# A nanobody against the ribonuclease P protein of Campylobacter

A surface that mixes lysines, aromatic rings, aliphatic side chains and exposed backbone poses a problem of matching. A binder must displace water from the nonpolar groups while finding partners for the polar ones it covers. The protein component of Campylobacter ribonuclease P presents such a surface, built from helices and neighbouring strands.

Target sequence: MKINKFDSISDAKEFSRVYQNAKKWHCDLAIVYFLESDTSRFAAVASKKIGKAVVRNRVKRVFRAAFSTLSSELKNGIYIFIAKSGADKVPFDKICKNFKWALKRMDSIKQ

Starting nanobody: EVQLLESGGGLVQPGGSLRLSCAASGFTFDDNFISWVRQAPGKGPEWVSGILEDVGMTYYADSVKGRFTISRDNSKNTLYLQMNSLRAEDTAVYYCAKRSYNGPASGFDYRGQGTLVTVSS

Modelled complex:
Amino acid sequence: MKINKFDSISDAKEFSRVYQNAKKWHCDLAIVYFLESDTSRFAAVASKKIGKAVVRNRVKRVFRAAFSTLSSELKNGIYIFIAKSGADKVPFDKICKNFKWALKRMDSIKQ
Amino acid sequence: EVQLLESGGGLVQPGGSLRLSCAASGFTFDDNFISWVRQAPGKGPEWVSGILEDVGMTYYADSVKGRFTISRDNSKNTLYLQMNSLRAEDTAVYYCAKRSYNGPASGFDYRGQGTLVTVSS
């Protein structure tokens, strides 16, 4: 699913390259990876600890929506958000604030 | 304090097998991408395999795919690398490695002292 300029990540090699090389930020609801690149991609991933597939898919959809609200402010690059246990219970506005705070700390926001 | 201790290396003939272990302390494997990295004499480090257990994903370098299997036992806080069909080019010091949270550098921040694997006839 494309979000603004950001394409999806479908290749296992790209996931592993990001996990190996990207900046990593651990916040209360997510682990955020950012690898600066001319290619812009996004993935939402859900921890098994969140629950069954229906719950995990809903959380991934919510994460995609939250990322979409911020995507125009972001530097080019590859972003992976891994939802942690409890993320399914967080209100959307708090998810967006948390994402923006983490992305600012990772130097992912255009100045 | 994060500590990683590799073991299980040794001398093996081509086509043989070894299982490496990495005992971890000072953190749990939860929420961590944990990897095996190897360094052959006179060469830079090469990423071999990684596991992100919380999402049920394992990853392998093309050079080892189909021959090596990464796994972990959370009750023992131990990472494993099962190495089959070993080749001379697999000769290296093998390290387990993790990344710090919110660190200034990309790449792996922590590793153990390593365990030597020698594949020779």

All structures and binding outcomes here are computed predictions, not measurements. Residues are numbered sequentially along each chain, without an antibody numbering scheme.

At the start, the binder's Phe33 in CDR1 and its Leu52 and Tyr59 in CDR2 gather around target Tyr19, while CDR3 runs along the target from Gln20 to His26. Each variant is made from the running best and compared with it.

## CDR2 and the target strands

With leucine in place of Asp54, leucine in place of Tyr101 and aspartate in place of Gly107, the binder is expected to bind more tightly. Leu54 keeps the backbone hydrogen bond to target Lys48 and adds contacts with target Ile31, Ser47 and Ile82, a largely nonpolar patch that plausibly suits leucine better than a carboxylate. Leu101 retains target His26 but loses Lys24, and Asp107 finds no lasting partner. The three effects cannot be separated, and all three mutations carry forward.

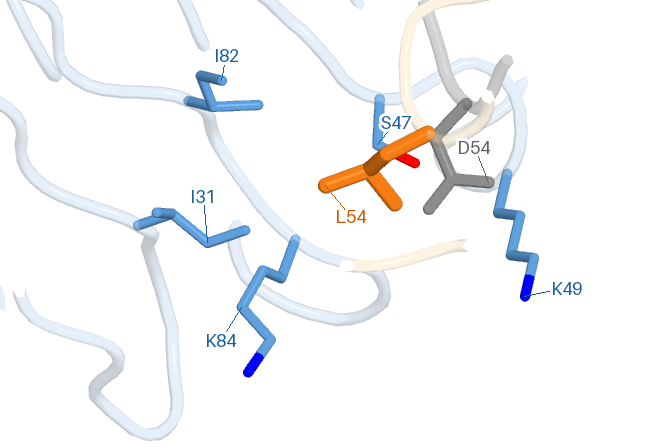
Leucine (new side chain, orange) in place of Asp54 (old side chain, gray), with target residues including Ile31, Ser47 and Ile82 in blue. The close-ups each come from a single predicted structure, whose polar contacts are dashed; the description keeps to bonds found in a majority of the models.

With aspartate in place of Phe33, valine in place of Leu54 and tyrosine in place of Leu101, the modelled complex seems far more loosely bound. No reliable arrangement emerges, so only the old contacts can guide interpretation. Phe33 lies against target Tyr19 and Gln20, where a small charged group is probably a poor substitute for a ring.

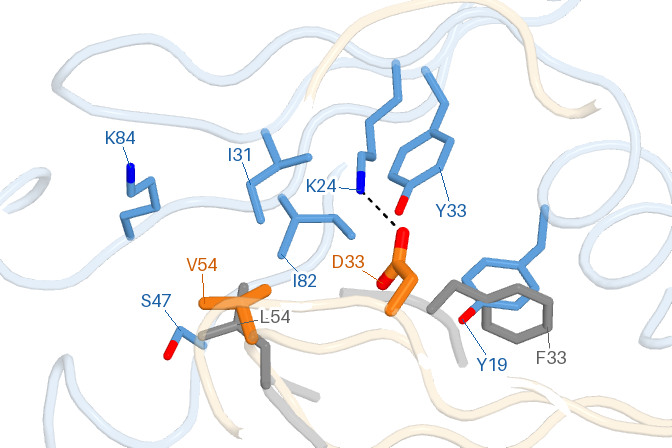
Valine in place of Leu54 and aspartate in place of Phe33, with target Tyr19, Ile31 and Ile82.

## Along the helix bearing target Tyr19

Should the binder carry asparagine in place of Arg99, glutamate in place of Gly103 and arginine in place of Pro104, recognition is predicted to deteriorate sharply. Arg99 donates hydrogen bonds to the target backbone at Tyr19 and Ala22, whereas the other two positions only graze the surface. Asparagine may be too short to take over, although the variant's placement is uncertain.

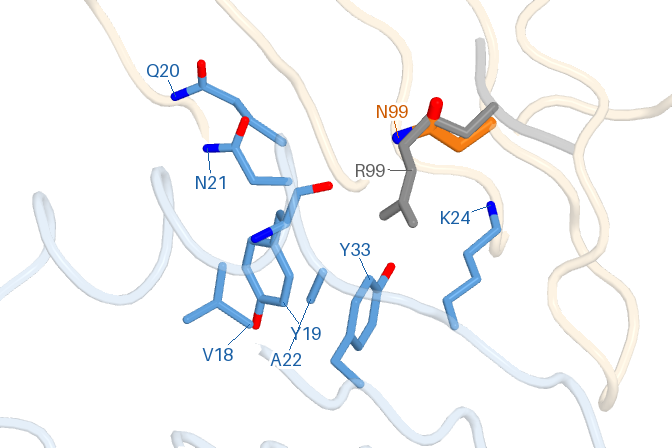
Asparagine in place of Arg99, superimposed on the running best's pose, with target Tyr19, Gln20 and Ala22.

The predicted effect of isoleucine in place of Tyr59, aspartate in place of Gly103 and asparagine in place of Pro104 is to weaken binding greatly. Tyr59 spans target Ala12, Phe15, Ser16 and Tyr19, while isoleucine reaches only Ala12 and Ser16. Binder Met57 takes up the two aromatic contacts, but Leu54 loses target Ile82, and neither new CDR3 residue gains a firm hold. Altered helix coverage and a changed loop shape may both contribute.

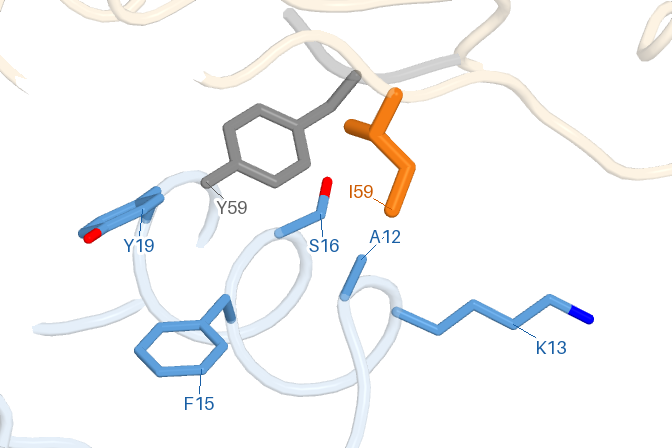
Isoleucine in place of Tyr59, with target Ala12, Phe15, Ser16 and Tyr19.

## Where CDR1 meets CDR2

The next variant has glutamine in place of Asn32, isoleucine in place of Phe33 and glutamate in place of Leu54. The predicted outcome is a large loss of affinity, with no dependable binding geometry. The ring beside target Tyr19 is gone, and a charge replaces the leucine that meets target Ile31 and Ile82. Either could be costly.

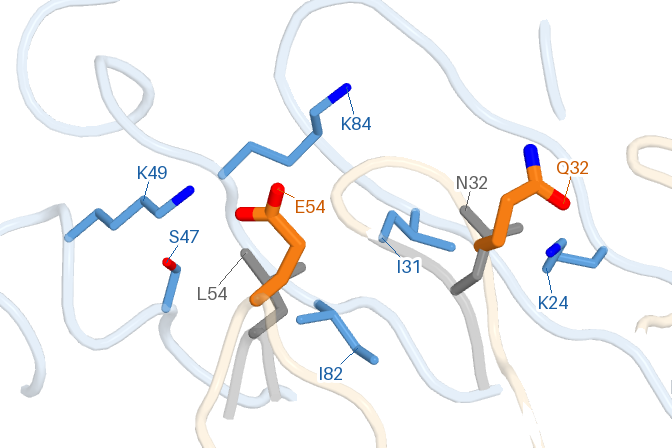
Glutamate in place of Leu54 and glutamine in place of Asn32, with target Lys24, Ile31 and Ile82.

With leucine in place of Phe33 and methionine in place of both Glu53 and Val55, the binder is expected to bind much less tightly. In the running best, Glu53 forms a salt bridge with target Lys48, and Val55 sits against target Val45 and Ile82. The new contacts are unresolved, but methionine lacks the charge of the first and may be too long to replace the second.

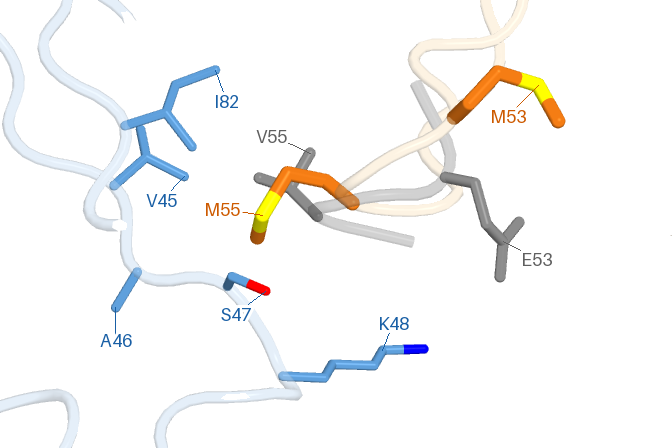
Methionine in place of Val55 and Glu53, with target Val45, Lys48 and Ile82.

## CDR3 and its neighbouring loops

With histidine in place of Arg99, aspartate in place of Asn102 and valine in place of Ala105, the computed complex seems much more loosely bound and has no settled arrangement. Asn102 ordinarily touches target Trp25, and Ala105 makes only glancing contact. Histidine, shorter than arginine and mostly neutral, probably cannot reproduce the hydrogen bonds to the target backbone.

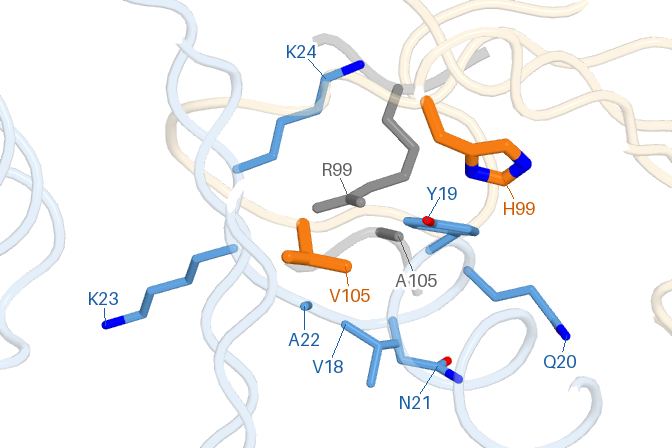
Valine in place of Ala105 and histidine in place of Arg99, overlaid on the running best's pose, with target Gln20, Asn21 and Ala22.

Should the binder carry asparagine in place of Phe33, histidine in place of Leu54 and aspartate in place of Leu101, recognition is predicted to deteriorate severely. The original side chains meet target Tyr19, Ile82 and His26 respectively, among other residues. All three become more polar, which presumably lessens the benefit of burying them, though the model cannot place the replacements reliably.

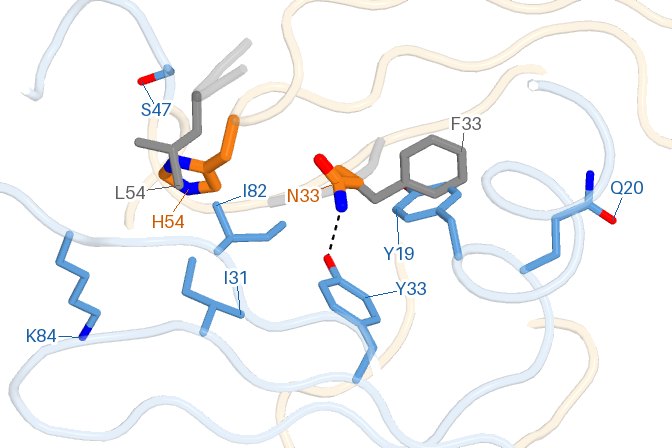
Histidine in place of Leu54 and asparagine in place of Phe33, with target Tyr19, Gln20, Ile31 and Ile82.

What aspartate in place of Glu53, glutamate in place of Arg99 and proline in place of Leu101 do to predicted binding is weaken it greatly. Without a trustworthy complex, several causes remain open. Aspartate shortens the reach toward target Lys48, glutamate cannot donate hydrogen bonds to backbone carbonyls, and proline constrains the loop beside target His26.

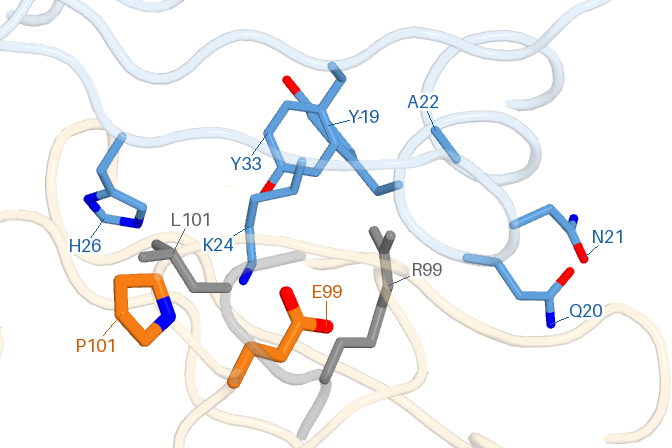
Glutamate in place of Arg99 and proline in place of Leu101, with target Tyr19, Ala22 and His26.

Another variant combines leucine in place of Asp31, glutamine in place of Leu54 and glutamate in place of Arg99. The predicted outcome is a steep loss of affinity, and the new contacts are undefined. Asp31's contact with target His26 and Leu54's with the strands are both at risk. Although the target is rich in lysine, Arg99's hydrogen-bond partners are backbone oxygens, which a carboxylate would tend to repel.

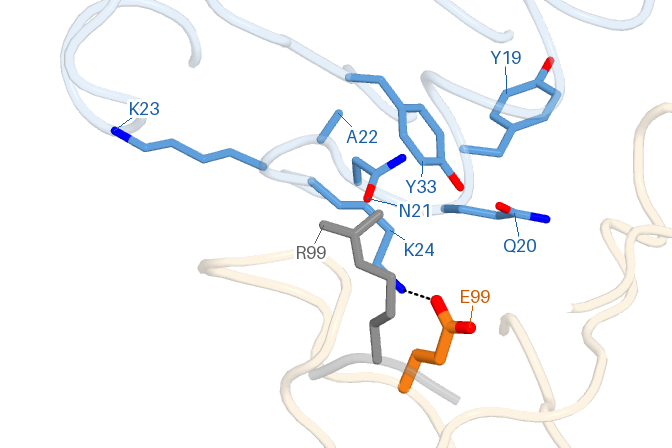
Glutamate in place of Arg99, with target Tyr19, Gln20, Ala22 and Lys24.

With phenylalanine in place of Leu52, serine in place of Arg99 and lysine in place of Ser106, the binder is expected to bind far less tightly. Leu52 normally meets target Tyr19, and Ser106 skims target Gln20. Serine probably falls short of arginine's backbone partners, and lysine adds bulk nearby, but no clear binding mode emerges to apportion the loss.

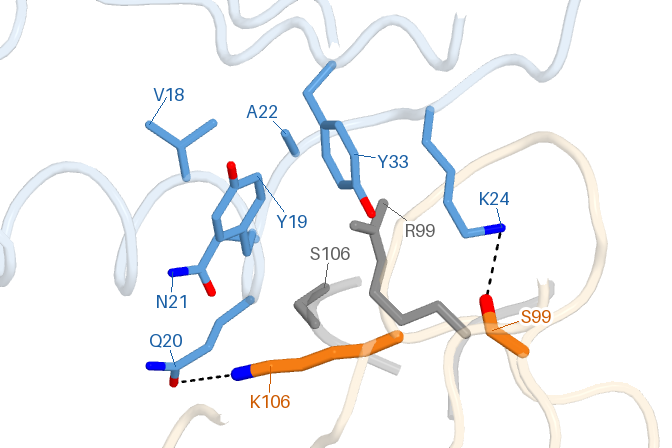
Serine in place of Arg99 and lysine in place of Ser106, with target Tyr19, Gln20 and Ala22.

## From target Tyr19 to Ile82

With leucine in place of Phe33, isoleucine in place of Leu54 and glutamate in place of Arg99, the modelled complex seems far more loosely bound, and its geometry is doubtful. The mutation at binder position 54 preserves size and nonpolar character. The other two disturb residues that both engage target Tyr19 and Gln20, making them the likelier causes.

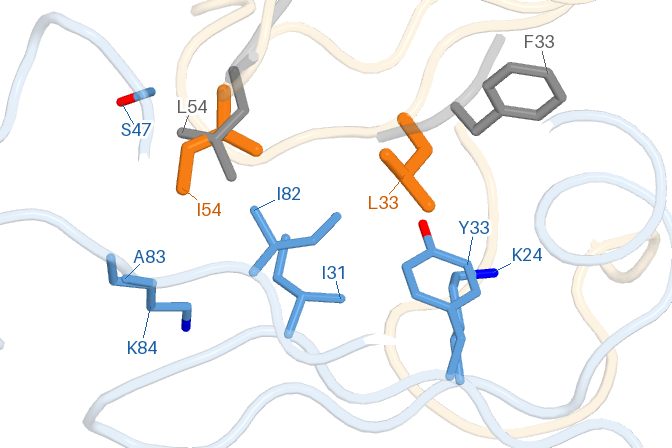
Isoleucine in place of Leu54 and leucine in place of Phe33, with target Ile31, Tyr33 and Ile82.

Should the binder carry phenylalanine in place of Leu52, tyrosine in place of Leu101 and glycine in place of Asp107, recognition is predicted to improve. Where leucine reaches only target Tyr19, Phe52 also reaches target Tyr33 and Ile82, plausibly filling space between helix and strands. Tyr101 keeps the contact with target His26, and Gly107 brushes target Gln20. Binder Asn32 gains a hydrogen bond to target Lys24, while Asp30 loses its salt bridge to target Lys49 and Leu54 loses target Ile82.

This variant becomes the running best. It suggests that the earlier loss involving Phe52 owes more to the accompanying mutations.

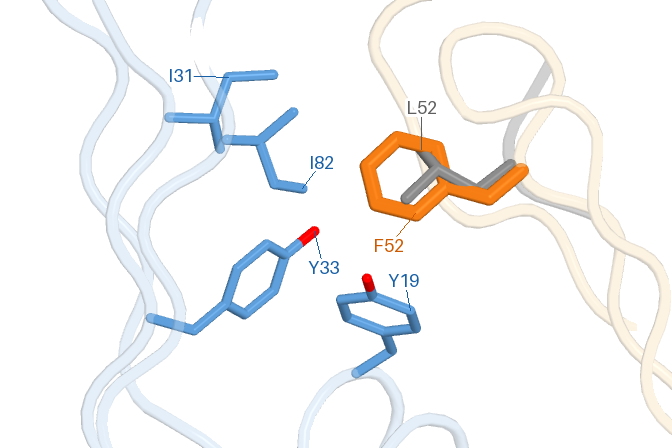
Phenylalanine in place of Leu52, with target Tyr19, Ile31, Tyr33 and Ile82.

The predicted effect of serine in place of Asp30, tyrosine in place of Asp31 and isoleucine in place of Leu54 is to strengthen binding. Both aspartates make only marginal contact. Ser30 stays free, but Tyr31 lies against target His26, Ile31 and Lys84. Ile54 keeps target Ser47 and adds Ile31, Ile82 and Lys84. This broader packing apparently outweighs the loss of two links to target Lys48: the backbone hydrogen bond from binder position 54 and the salt bridge from Glu53. All three mutations pass into the running best.

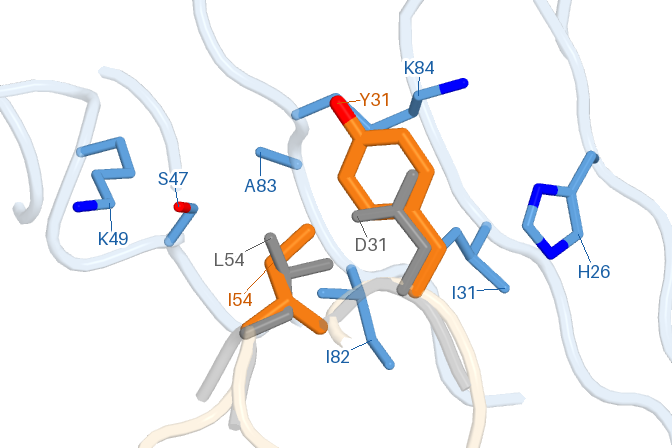
Isoleucine in place of Leu54 and tyrosine in place of Asp31, with target His26, Ile31, Ile82 and Lys84.

## The target Lys24 strand and the adjoining face

Consider serine in place of Val55, phenylalanine in place of Tyr101 and threonine in place of Asn102. The predicted outcome is a large loss of affinity, without a credible bound structure. Serine offers less nonpolar surface to target Val45 and Ile82, and branched threonine might disturb the backbone hydrogen bond between Asn102 and target Lys24. Tyr101 has little direct contact to lose.

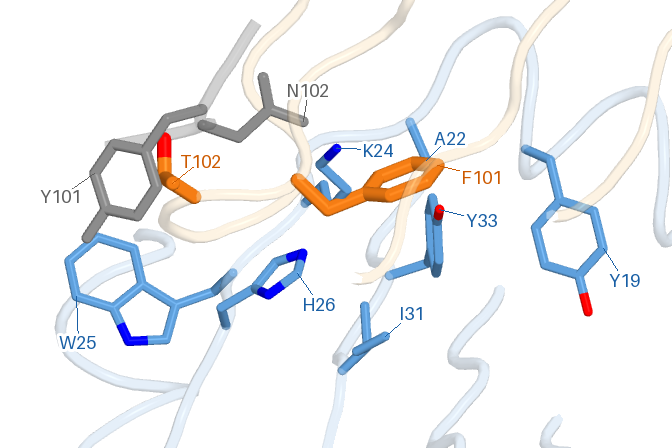
Threonine in place of Asn102 and phenylalanine in place of Tyr101, laid onto the running best's pose, with target Lys24, Trp25 and His26.

With threonine in place of Phe52, aspartate in place of Ser100 and tyrosine in place of Pro104, the binder is expected to bind much less tightly. Its position on the target is uncertain, but threonine seems too small to span target Tyr19, Tyr33 and Ile82. Ser100 and Pro104 scarcely meet the target, though replacing them could reshape CDR3.

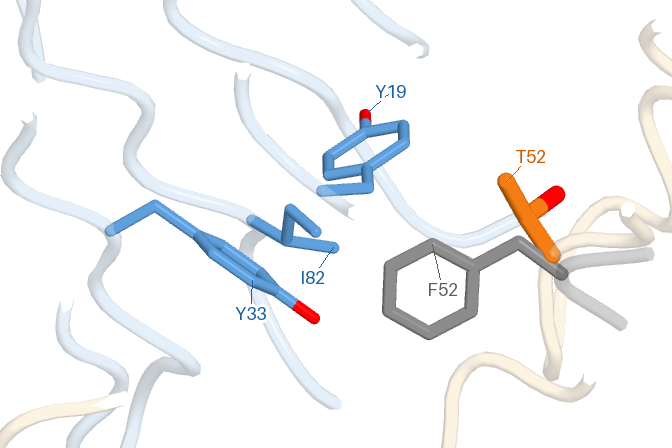
Threonine in place of Phe52, superimposed on the running best's pose, with target Tyr19, Tyr33 and Ile82.

With valine in place of Tyr59, histidine in place of Arg99 and aspartate in place of Asn102, the computed complex seems more loosely bound. Of the tyrosine's helix contacts, Val59 keeps only target Ser16. His99 touches target Gln20 but lacks the hydrogen bonds that arginine now makes to the backbone of Gln20 and Ala22. Asp102 trades a backbone hydrogen bond for a salt bridge with target Lys24.

Elsewhere, Ile54 loses target Ile31 and Ile82. New hydrogen bonds from Tyr31 to target Lys24 and from Ile54 to target Lys48 apparently do not compensate.

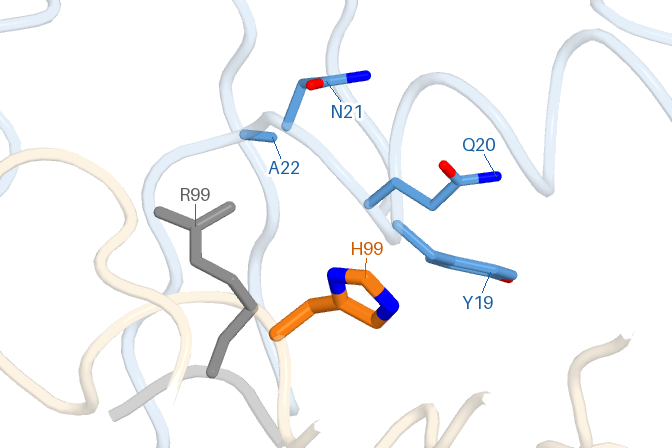
Histidine in place of Arg99, with target Tyr19, Gln20, Asn21 and Ala22.

Should the binder carry isoleucine in place of Tyr31, glycine in place of Asn32 and isoleucine in place of Gly103, recognition is predicted to deteriorate sharply. The mutations remove the ring lying on target His26, Ile31 and Lys84, along with the side chain that hydrogen-bonds to target Lys24. Adding one glycine and removing another may also alter both loops, though no reliable structure shows how.

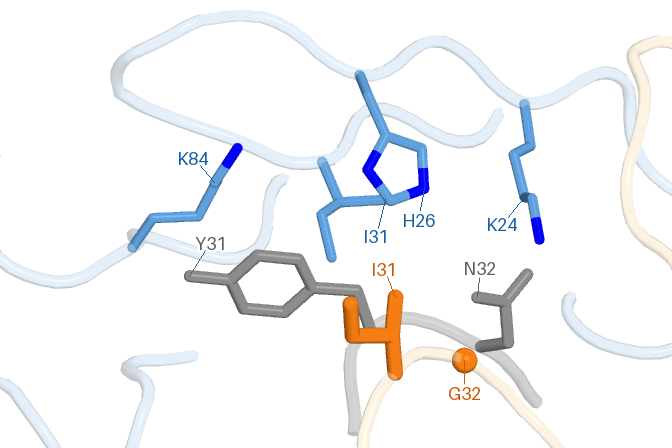
Isoleucine in place of Tyr31 and glycine in place of Asn32, with target Lys24, His26, Ile31 and Lys84.

What aspartate in place of Phe33, tyrosine in place of Phe52 and threonine in place of Ile54 do to predicted binding is weaken it greatly. Each brings polar atoms to the surface covering target Tyr19 and Ile82, where shedding their water would probably be costly. The new contacts are undetermined, and the tyrosine's hydroxyl cannot be judged separately.

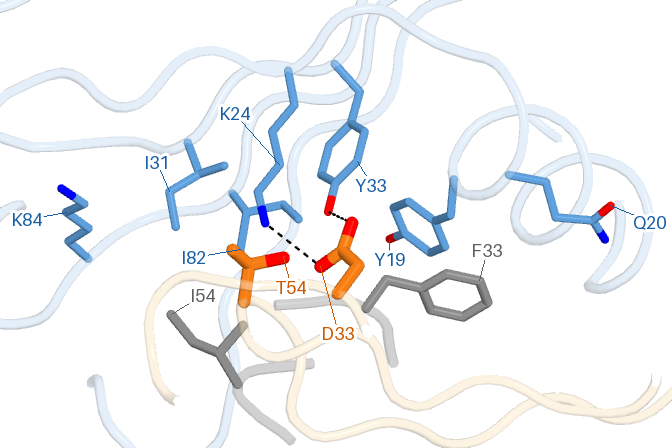
Threonine in place of Ile54 and aspartate in place of Phe33, with target Tyr19, Gln20, Ile31 and Ile82.

## The interface as a whole

The best design overall: EVQLLESGGGLVQPGGSLRLSCAASGFTFSYNFISWVRQAPGKGPEWVSGIFEIVGMTYYADSVKGRFTISRDNSKNTLYLQMNSLRAEDTAVYYCAKRSYNGPASGFDYRGQGTLVTVSS

It differs from the start by serine in place of Asp30, tyrosine in place of Asp31, phenylalanine in place of Leu52 and isoleucine in place of Asp54. It is predicted to bind far better, and its interface is modelled with confidence.

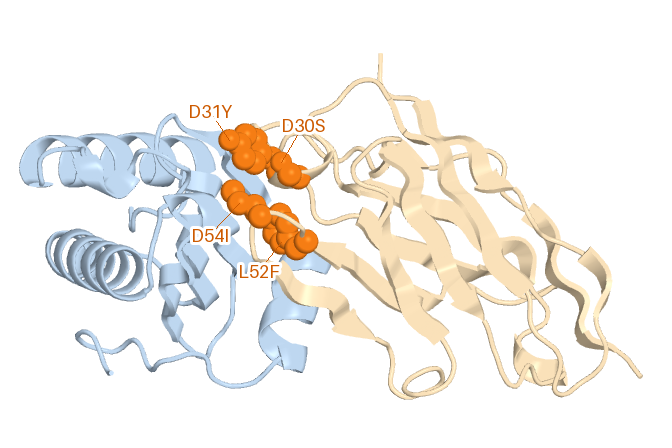
The whole final complex, with the target pale blue, the binder pale orange and the side chains that differ from the start as orange spheres.

Because the mutations come in groups, preferences at single positions are inferences. The predictions favor a continuous, largely nonpolar binder surface. Aromatic rings at positions 33, 52 and 59 surround target Tyr19, and another at position 31 covers target His26, Ile31 and Lys84. Isoleucine or leucine at binder position 54, with valine at 55, suits the patch around target Ile82.

They also favor well-placed polar groups around this core: Arg99 reaching the target backbone at the end of the helix, and Asn32 and the backbone of Asn102 bonding to target Lys24. In the framework, Trp47 meets target Gln20 and Asp62 pairs with target Lys13, though neither is varied.

The changes to avoid are shrinking the aromatic side chains, putting polar or charged groups into the core, and shortening or reversing the charge of Arg99. Despite this target's many lysines, the predictions favor covering its nonpolar patches and satisfying its backbone over adding negative charge.